Q: The target is a STAS/SEC14 domain-containing protein from Archangiaceae, possibly just one domain of it: MTPGHREWRIGTHTLRFEPPDLLRIDFRGVLTLEDAPHMVEVYRELGTSVRLYALGSMSEAEPLEPEVRHYLSEHMRPEWFHATVYFGARLVHKALIKGVVLAAHLDDVMEKAATERSLQTIHFVSTREEAEQLILQLRAQQSGLVA

The starting design is a 74-residue minibinder: SKEEEAAREKKILLKVAKKELAKTKDPDDAAAIRAIIKGGEATKDPDKILNAITPFAVATGNYGFVPRAVEALL

Structure prediction before any mutation:
């Protein structure tokens, strides 16, 4: 059963689920250790019902703090997502996100092959429009329409 | 400026890669890091350097390479 339209405000961040499988995230400021578990719970609730395409704005985001990076590496699960597409990310954001995936492997949360697959499903583009276009392309590939 | 930030990021990533090279004993791994450095010196785009580091870290099990790059960029 596909979840209906829902919205969340978690600290300074907002999430909006658009059926059937799109989660839009607007990251603003610091993702705190108080907020991170709430955000992960949204991913888990939705991601166990459908496999998600996530679209994240990073243009107003601050770098992840060490304790939050550790929390994410232990609790994020790659099977919740078809793909994650970030736009507006600075280089340090890209490095941090890749680092979280690698740390999950080191903590035995994720096997090497799954680590490689997870890294391949993470995408960085410059603009919202490019992110929207990429998600359309990825959906077409998933359904075999572009094959 | 965007160009100044990219140049700073490139310098940082190359410095991290050179430190990794100095610590690397496996000759195949060292050759791969030298290739990352050479490619990084030829580009103005620090994303290309990060994109080269990531699969190397996975393939060789040098997962500390990316966290060290993160710390240097912060």
């Amino acid at each position: 059963m596909t979840p209906g339209h829902r919205e969340w405000r978690i600290g300074t961040h907002t999430l909006r689920f658009e059926p059937p499988d799109l989660l839009r995230i607007d990251f603003r400021g610091v993702l705190t250790l108080e907020d991170a578990p709430h955000m992960v719970e949204v991913y888990r609730e939705l991601g166990t019902s459908v496999r998600l395409y996530a679209l994240g704005s990073m243009s107003e985001a601050e770098p992840l703090e060490p304790e939050v990076r550790h929390y994410l590496s232990e609790h994020m699960r790659p099977e919740w997502f078809h793909a994650t597409v970030y736009f507006g990310a600075r280089l340090v954001h890209k490095a941090l996100i890749k680092g979280v995936v690698l740390a999950a492997h080191l903590d035995d949360v994720m096997e090497k092959a799954a680590t490689e697959r997870s890294l391949q499903t993470i995408h960085f583009v410059s603009t919202r429009e490019e992110a929207e276009q990429l998600i359309l392309q990825l959906r077409a590939q998933q359904s075999g329409l572009v094959a | 400026s965007k160009e100044e930030e990219a140049a700073r990021e490139k310098k940082i990533l190359l410095k991290v890669a050179k430190k990794e090279l100095a610590k690397t004993k496996d000759p195949d791994d060292a050759a791969a890091i030298r290739a990352i450095i050479k490619g990084g010196e030829a580009t103005k785009d620090p994303d290309k350097i990060l994109n080269a580091i990531t699969p190397f870290a996975v393939a060789t099990g040098n997962y500390g390479f990316v966290p060290r790059a993160v710390e240097a960029l912060l």

How does it sit?

A: Its third and fourth helices lie against a mostly helical patch of the target. Binder Leu50, Val66, Val70, Leu73 and Leu74 cover a nonpolar strip including target Leu91, Val92, Ala95, Leu96 and Leu102, while binder Asp47 and Asn51 meet target Lys94 and Lys98. All structures and outcomes here are computed predictions, with nothing measured in a lab.

Q: The binder's last residue, Leu74, rests on target Pro63 and Val92. Should I prioritize Leu74Asn?

A: No, predicted binding falls sharply. Asparagine keeps Val92 but loses Pro63, and its polar amide is probably a poor cover for this nonpolar spot. The starting design remains the current lead.

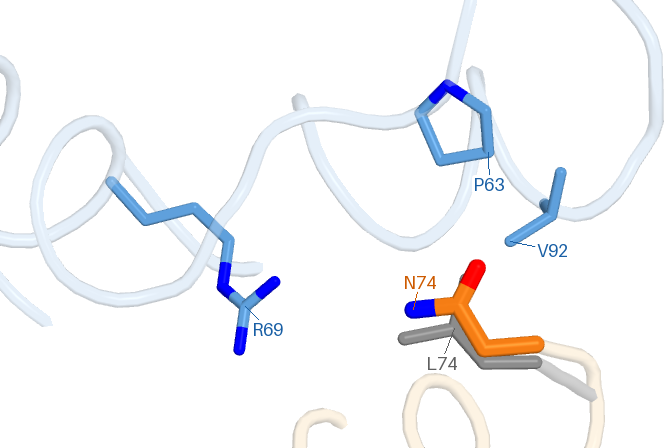
Leu74Asn near target Pro63, Arg69 and Val92, with the old side chain gray, the new one orange and target residues blue. Throughout, dashed lines are the polar contacts of just the one model drawn; the text counts only contacts that most of the models share.

Q: In helix 3, Ala59 grazes target Lys112; in helix 4, Val66 touches target Leu102. Does Ala59Asp with Val66Met improve on the current lead?

A: Yes, predicted binding improves, and both are carried forward. The longer methionine reaches target Ala95 as well as Leu102, while Asp59 lands near the like-charged target Glu116. Better packing is a plausible reason, though this round cannot separate the two mutations.

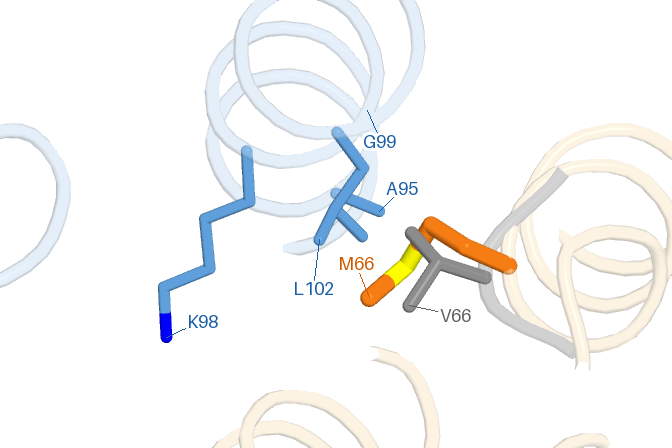
Val66Met beside target Ala95, Lys98, Gly99 and Leu102.

Q: Val70, in helix 4, sits against target Ala95 and Leu96. If the current lead acquires Val70Ile, which way would binding move?

A: Upward, by the prediction, so Ile70 is kept. It touches the same two residues, and its extra carbon may fill the space between the helices more snugly.

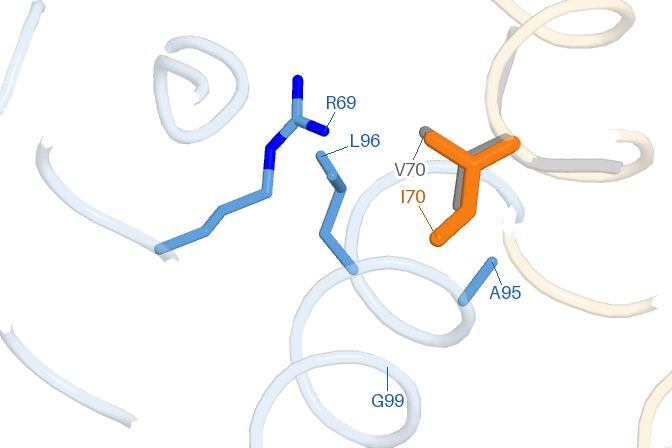
Val70Ile with target Arg69, Ala95, Leu96 and Gly99.

Q: Leu50, in helix 3, lies on target Leu91, Lys94 and Ala95, and Leu74 on target Pro63 and Val92. What happens to affinity with Leu50Ser and Leu74Ile?

A: Predicted affinity falls steeply, and the pair is dropped. No reliable bound arrangement emerges. Serine would remove much nonpolar surface and isoleucine branches differently from leucine, so either could be responsible.

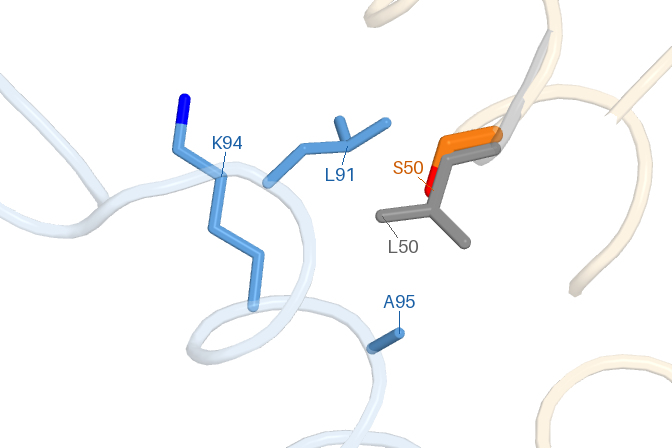
Leu50Ser overlaid on the current lead's pose, near target Leu91, Lys94 and Ala95.

Q: Met66 contacts target Ala95 and Leu102. How is binding affected by reverting it with Met66Val?

A: Negatively, in the prediction, so methionine stays. Valine loses Ala95, and binder Ala57 loses contact with target Leu102. This isolates position 66 and suggests that methionine's reach contributed to the earlier gain.

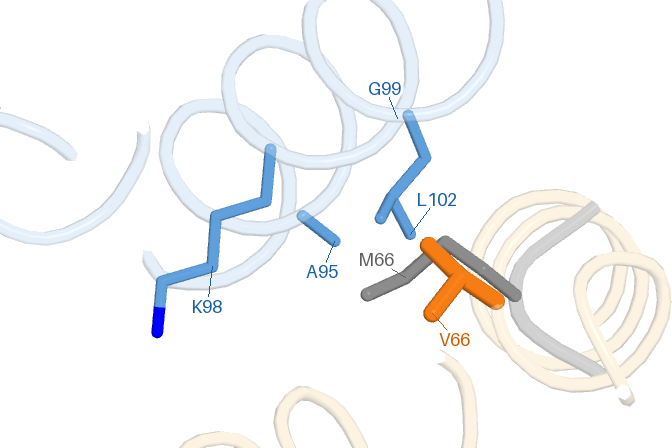
Met66Val beside target Ala95, Lys98, Gly99 and Leu102.

Q: Asn51, in helix 3, hydrogen-bonds to target Lys98. Should I prioritize Asn51Asp?

A: There is no particular reason to; predicted binding is about unchanged, and Asn51 stays. Aspartate forms a salt bridge with Lys98, but the cost of pulling water away from the charges may cancel the benefit.

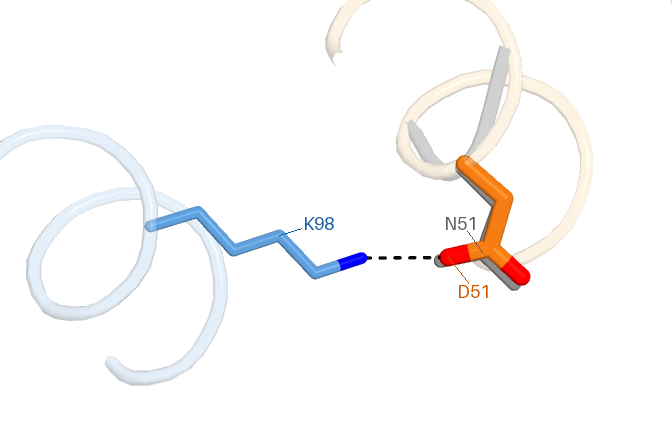
Asn51Asp next to target Lys98.

Q: Glu9, in helix 1, touches target Leu91, and Asp47, in helix 3, packs and salt-bridges with target Lys94. Is a version with Glu9Trp and Asp47Pro any better?

A: No, predicted binding declines greatly, with no dependable pose, and neither is kept. Proline gives up the salt bridge and may disturb the helix, while tryptophan may crowd the interface. Their effects cannot be told apart.

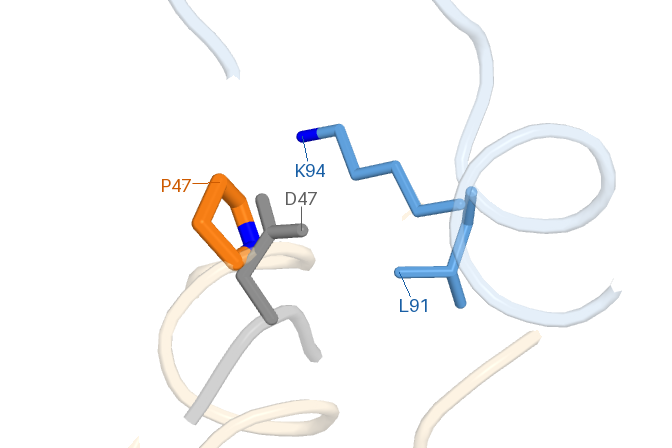
Asp47Pro overlaid on the current lead's pose, near target Leu91 and Lys94.

Q: Glu9 meets target Leu91, and Leu74 covers target Pro63 and Val92. Where would Glu9Gln with Leu74Ala move binding?

A: Far downward, most likely, so the current lead stands. Glutamine still touches Leu91, but alanine only brushes Val92. That points toward lost packing at position 74, without clearing Glu9Gln.

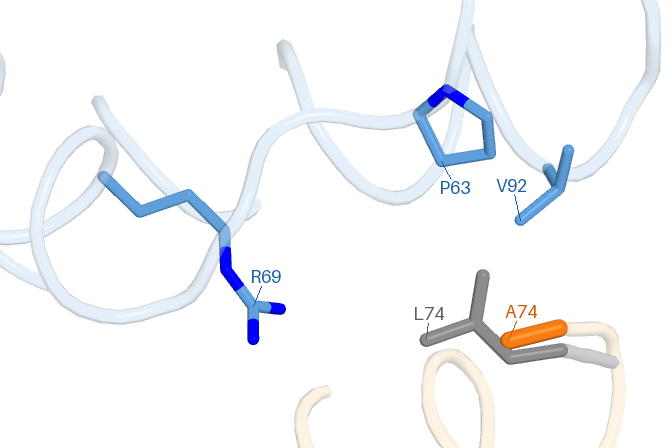
Leu74Ala near target Pro63, Arg69 and Val92.

Q: Pro67 and Glu71, both in helix 4, have no stable target contact in the current lead. What happens to affinity with Pro67Phe and Glu71Asp?

A: Predicted affinity rises, and both join the current lead. Phenylalanine settles against target Gly99, Leu102, Ala103 and Leu106, while Asp71 finds no steady partner. Binder Met66 gains target Lys98, and binder Ala57 loses target Leu102. Small glycine and alanine plausibly leave room for a ring, although Pro67Phe is not tested alone.

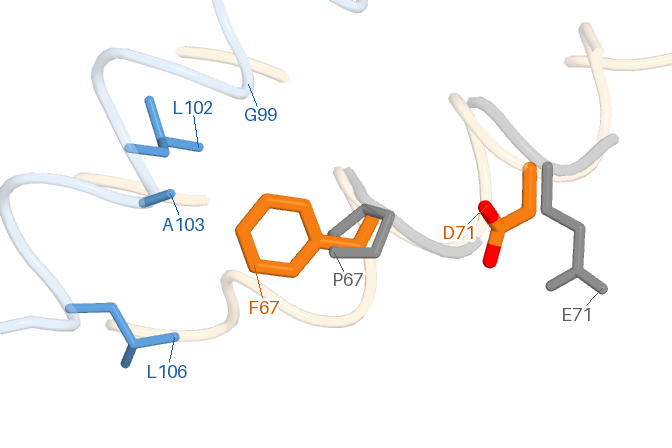
Pro67Phe and Glu71Asp, with target Gly99, Leu102, Ala103 and Leu106.

Q: Glu5, in helix 1, salt-bridges to target Arg90, and Val58, in helix 3, touches target Leu102, Lys112 and Glu116. How do Glu5Asp and Val58Asn affect binding?

A: They hardly do, as modelled, and are not adopted. The shorter Asp5 loses its bridge, and binder Phe67 loses target Leu102. Asn58 touches target Leu102 and Thr115 and hydrogen-bonds to the backbone of target Lys112, so gains and losses may balance.

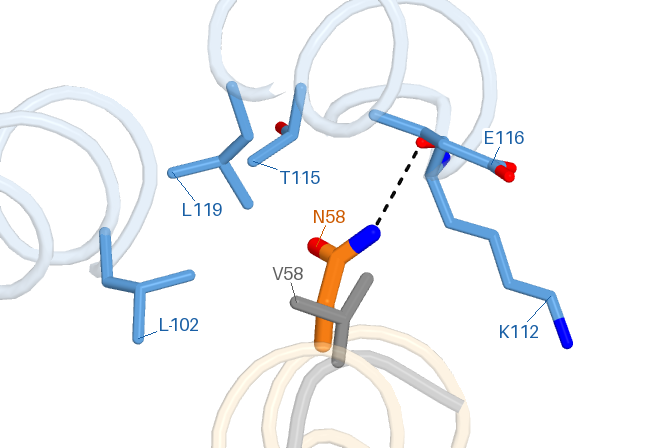
Val58Asn among target Leu102, Lys112, Thr115, Glu116 and Leu119.

Q: Asn51 hydrogen-bonds to target Lys98, and Leu74 now touches target Pro63, Val92 and Leu96. Should I prioritize Asn51Leu with Leu74Glu?

A: No, predicted binding falls a long way, and both are discarded. Leu51 cannot make the hydrogen bond and scarcely meets Lys98. Glu74 trades its nonpolar contacts for a salt bridge with target Arg69, which apparently cannot offset the combined losses.

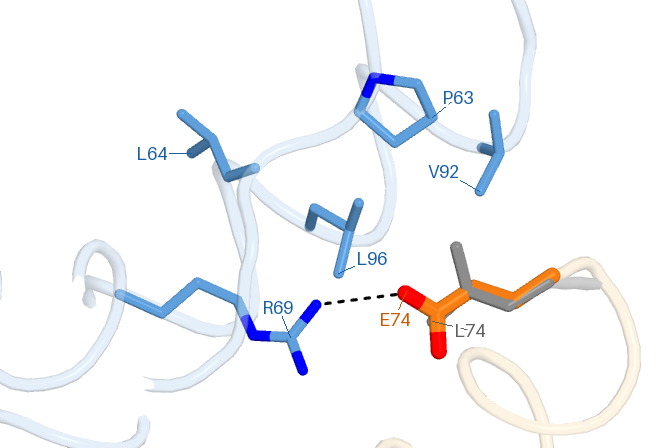
Leu74Glu with target Pro63, Leu64, Arg69, Val92 and Leu96.

Q: Tyr63, in helix 4, lies against target Leu102, His105 and Leu106, and hydrogen-bonds to that histidine. Does Tyr63Phe improve on the current lead?

A: No, predicted binding is on a par, and tyrosine stays. Phenylalanine keeps the packing without the hydrogen bond, suggesting that the hydroxyl adds little.

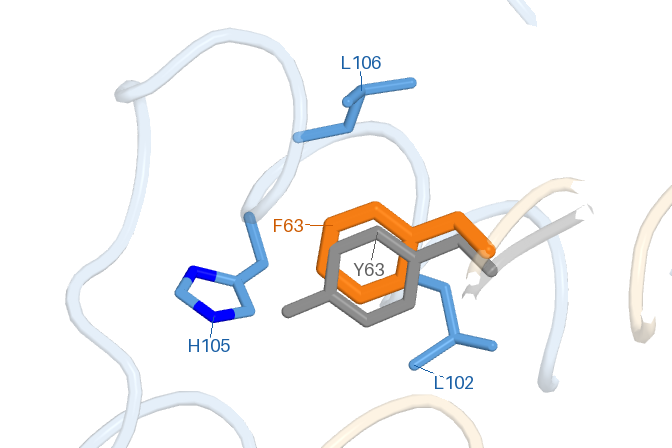
Tyr63Phe against target Leu102, His105 and Leu106.

Q: Leu50 covers target Leu91, Lys94 and Ala95, and Leu73, in helix 4, covers target Leu91 and Val92. Which way would Leu50Arg with Leu73Asp move binding?

A: Steeply downward, in the prediction, so both leucines stay. No trustworthy pose is found. Both mutations would put charge against nonpolar surface, and arginine might also repel the nearby target lysines.

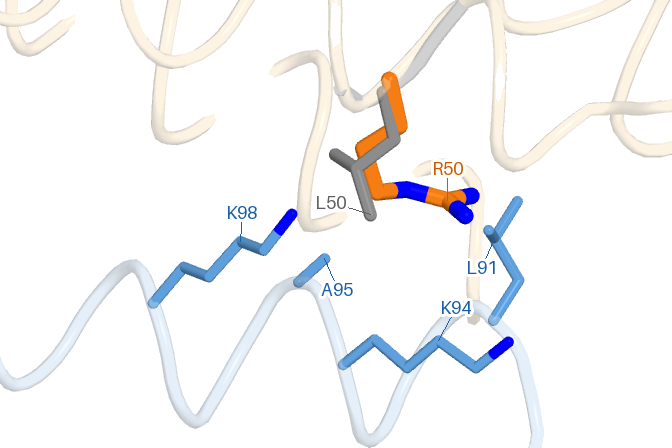
Leu50Arg overlaid on the current lead's pose, near target Leu91, Lys94, Ala95 and Lys98.

Q: Pro46, in helix 3, touches target Leu91, and Met66 touches target Ala95, Lys98 and Leu102. What happens to affinity with Pro46Leu and Met66Phe?

A: Predicted affinity drops heavily, and the pair is set aside. Leu46 keeps Leu91, Phe66 adds target Gly99, and target Lys98 exchanges binder Thr54 for binder Leu50. These contacts do not explain the drop. The rigid ring may fit poorly, or replacing proline may alter helix 3.

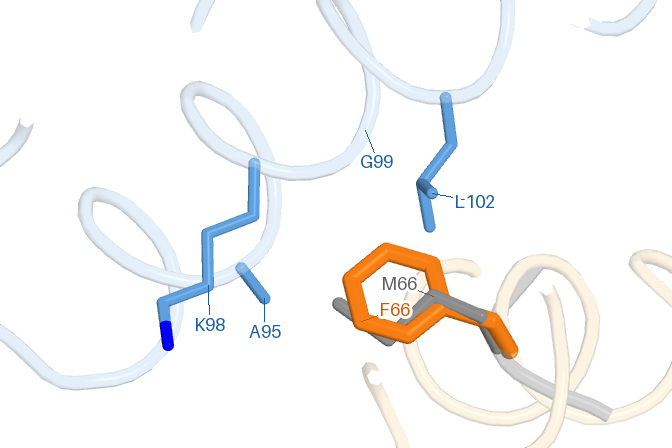
Met66Phe beside target Ala95, Lys98, Gly99 and Leu102.

Q: In helix 1, Glu5 pairs with target Arg90 and Leu13 just brushes target Leu91. How is binding affected by Glu5Leu and Leu13Asp?

A: Very negatively, as computed, with no convincing pose, so neither is kept. The salt bridge also disappears in the Glu5Asp round with little net effect, so its loss seems an incomplete explanation. Aspartate at 13 might disrupt the binder's own packing.

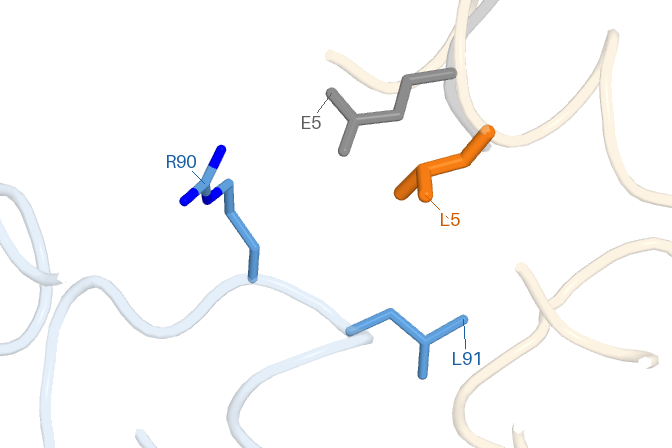
Glu5Leu near target Arg90 and Leu91.

Q: Ala31 and Ala42, in helix 2, make no lasting target contact. Should I prioritize Ala31Lys with Ala42Lys?

A: Nothing argues for it; predicted binding is about the same, and the alanines stay. Neither lysine engages the target, which probably explains the flat result.

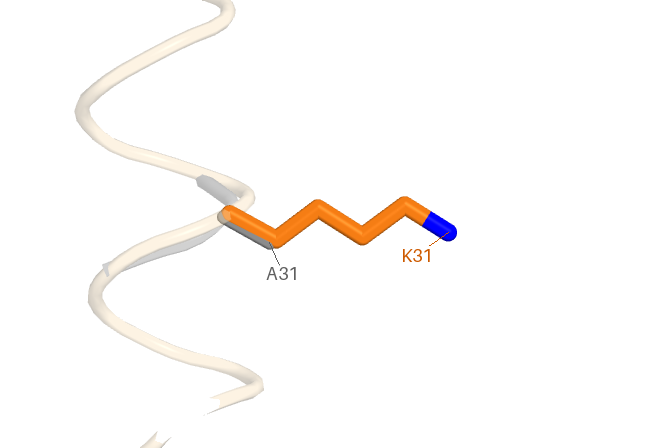
Ala31Lys, with no target residue close enough to be drawn.

Q: Which design comes out best overall?

A: The one carrying Ala59Asp, Val66Met, Pro67Phe, Val70Ile and Glu71Asp. It has a confidently modelled interface and is predicted to bind far better than the start.

Its sequence is: SKEEEAAREKKILLKVAKKELAKTKDPDDAAAIRAIIKGGEATKDPDKILNAITPFAVDTGNYGFMFRAIDALL

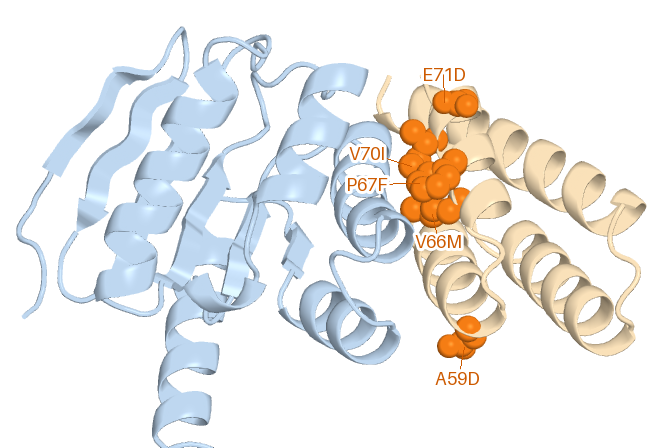
The whole final complex, with the target pale blue, the binder pale orange and side chains that differ from the start as orange spheres.

Q: What does this target want from a binder?

A: The predictions favor well-fitted nonpolar side chains along the target's strip from Leu91 to Leu106. On the binder, that means leucines at 50, 73 and 74, methionine over valine at 66, isoleucine over valine at 70, and either tyrosine or phenylalanine at 63. Phenylalanine at 67 looks useful, though its evidence comes from a paired mutation, as does that for Leu50 and Leu73.

Around the strip, the favored design keeps binder Asp47 against target Lys94, and binder position 51 accepts asparagine or aspartate against target Lys98. The predictions argue against shrinking the leucines or making them polar or charged, most directly at 74. They also urge caution with added bulk at 46 and 66 together, and show that a new salt bridge need not bring a gain.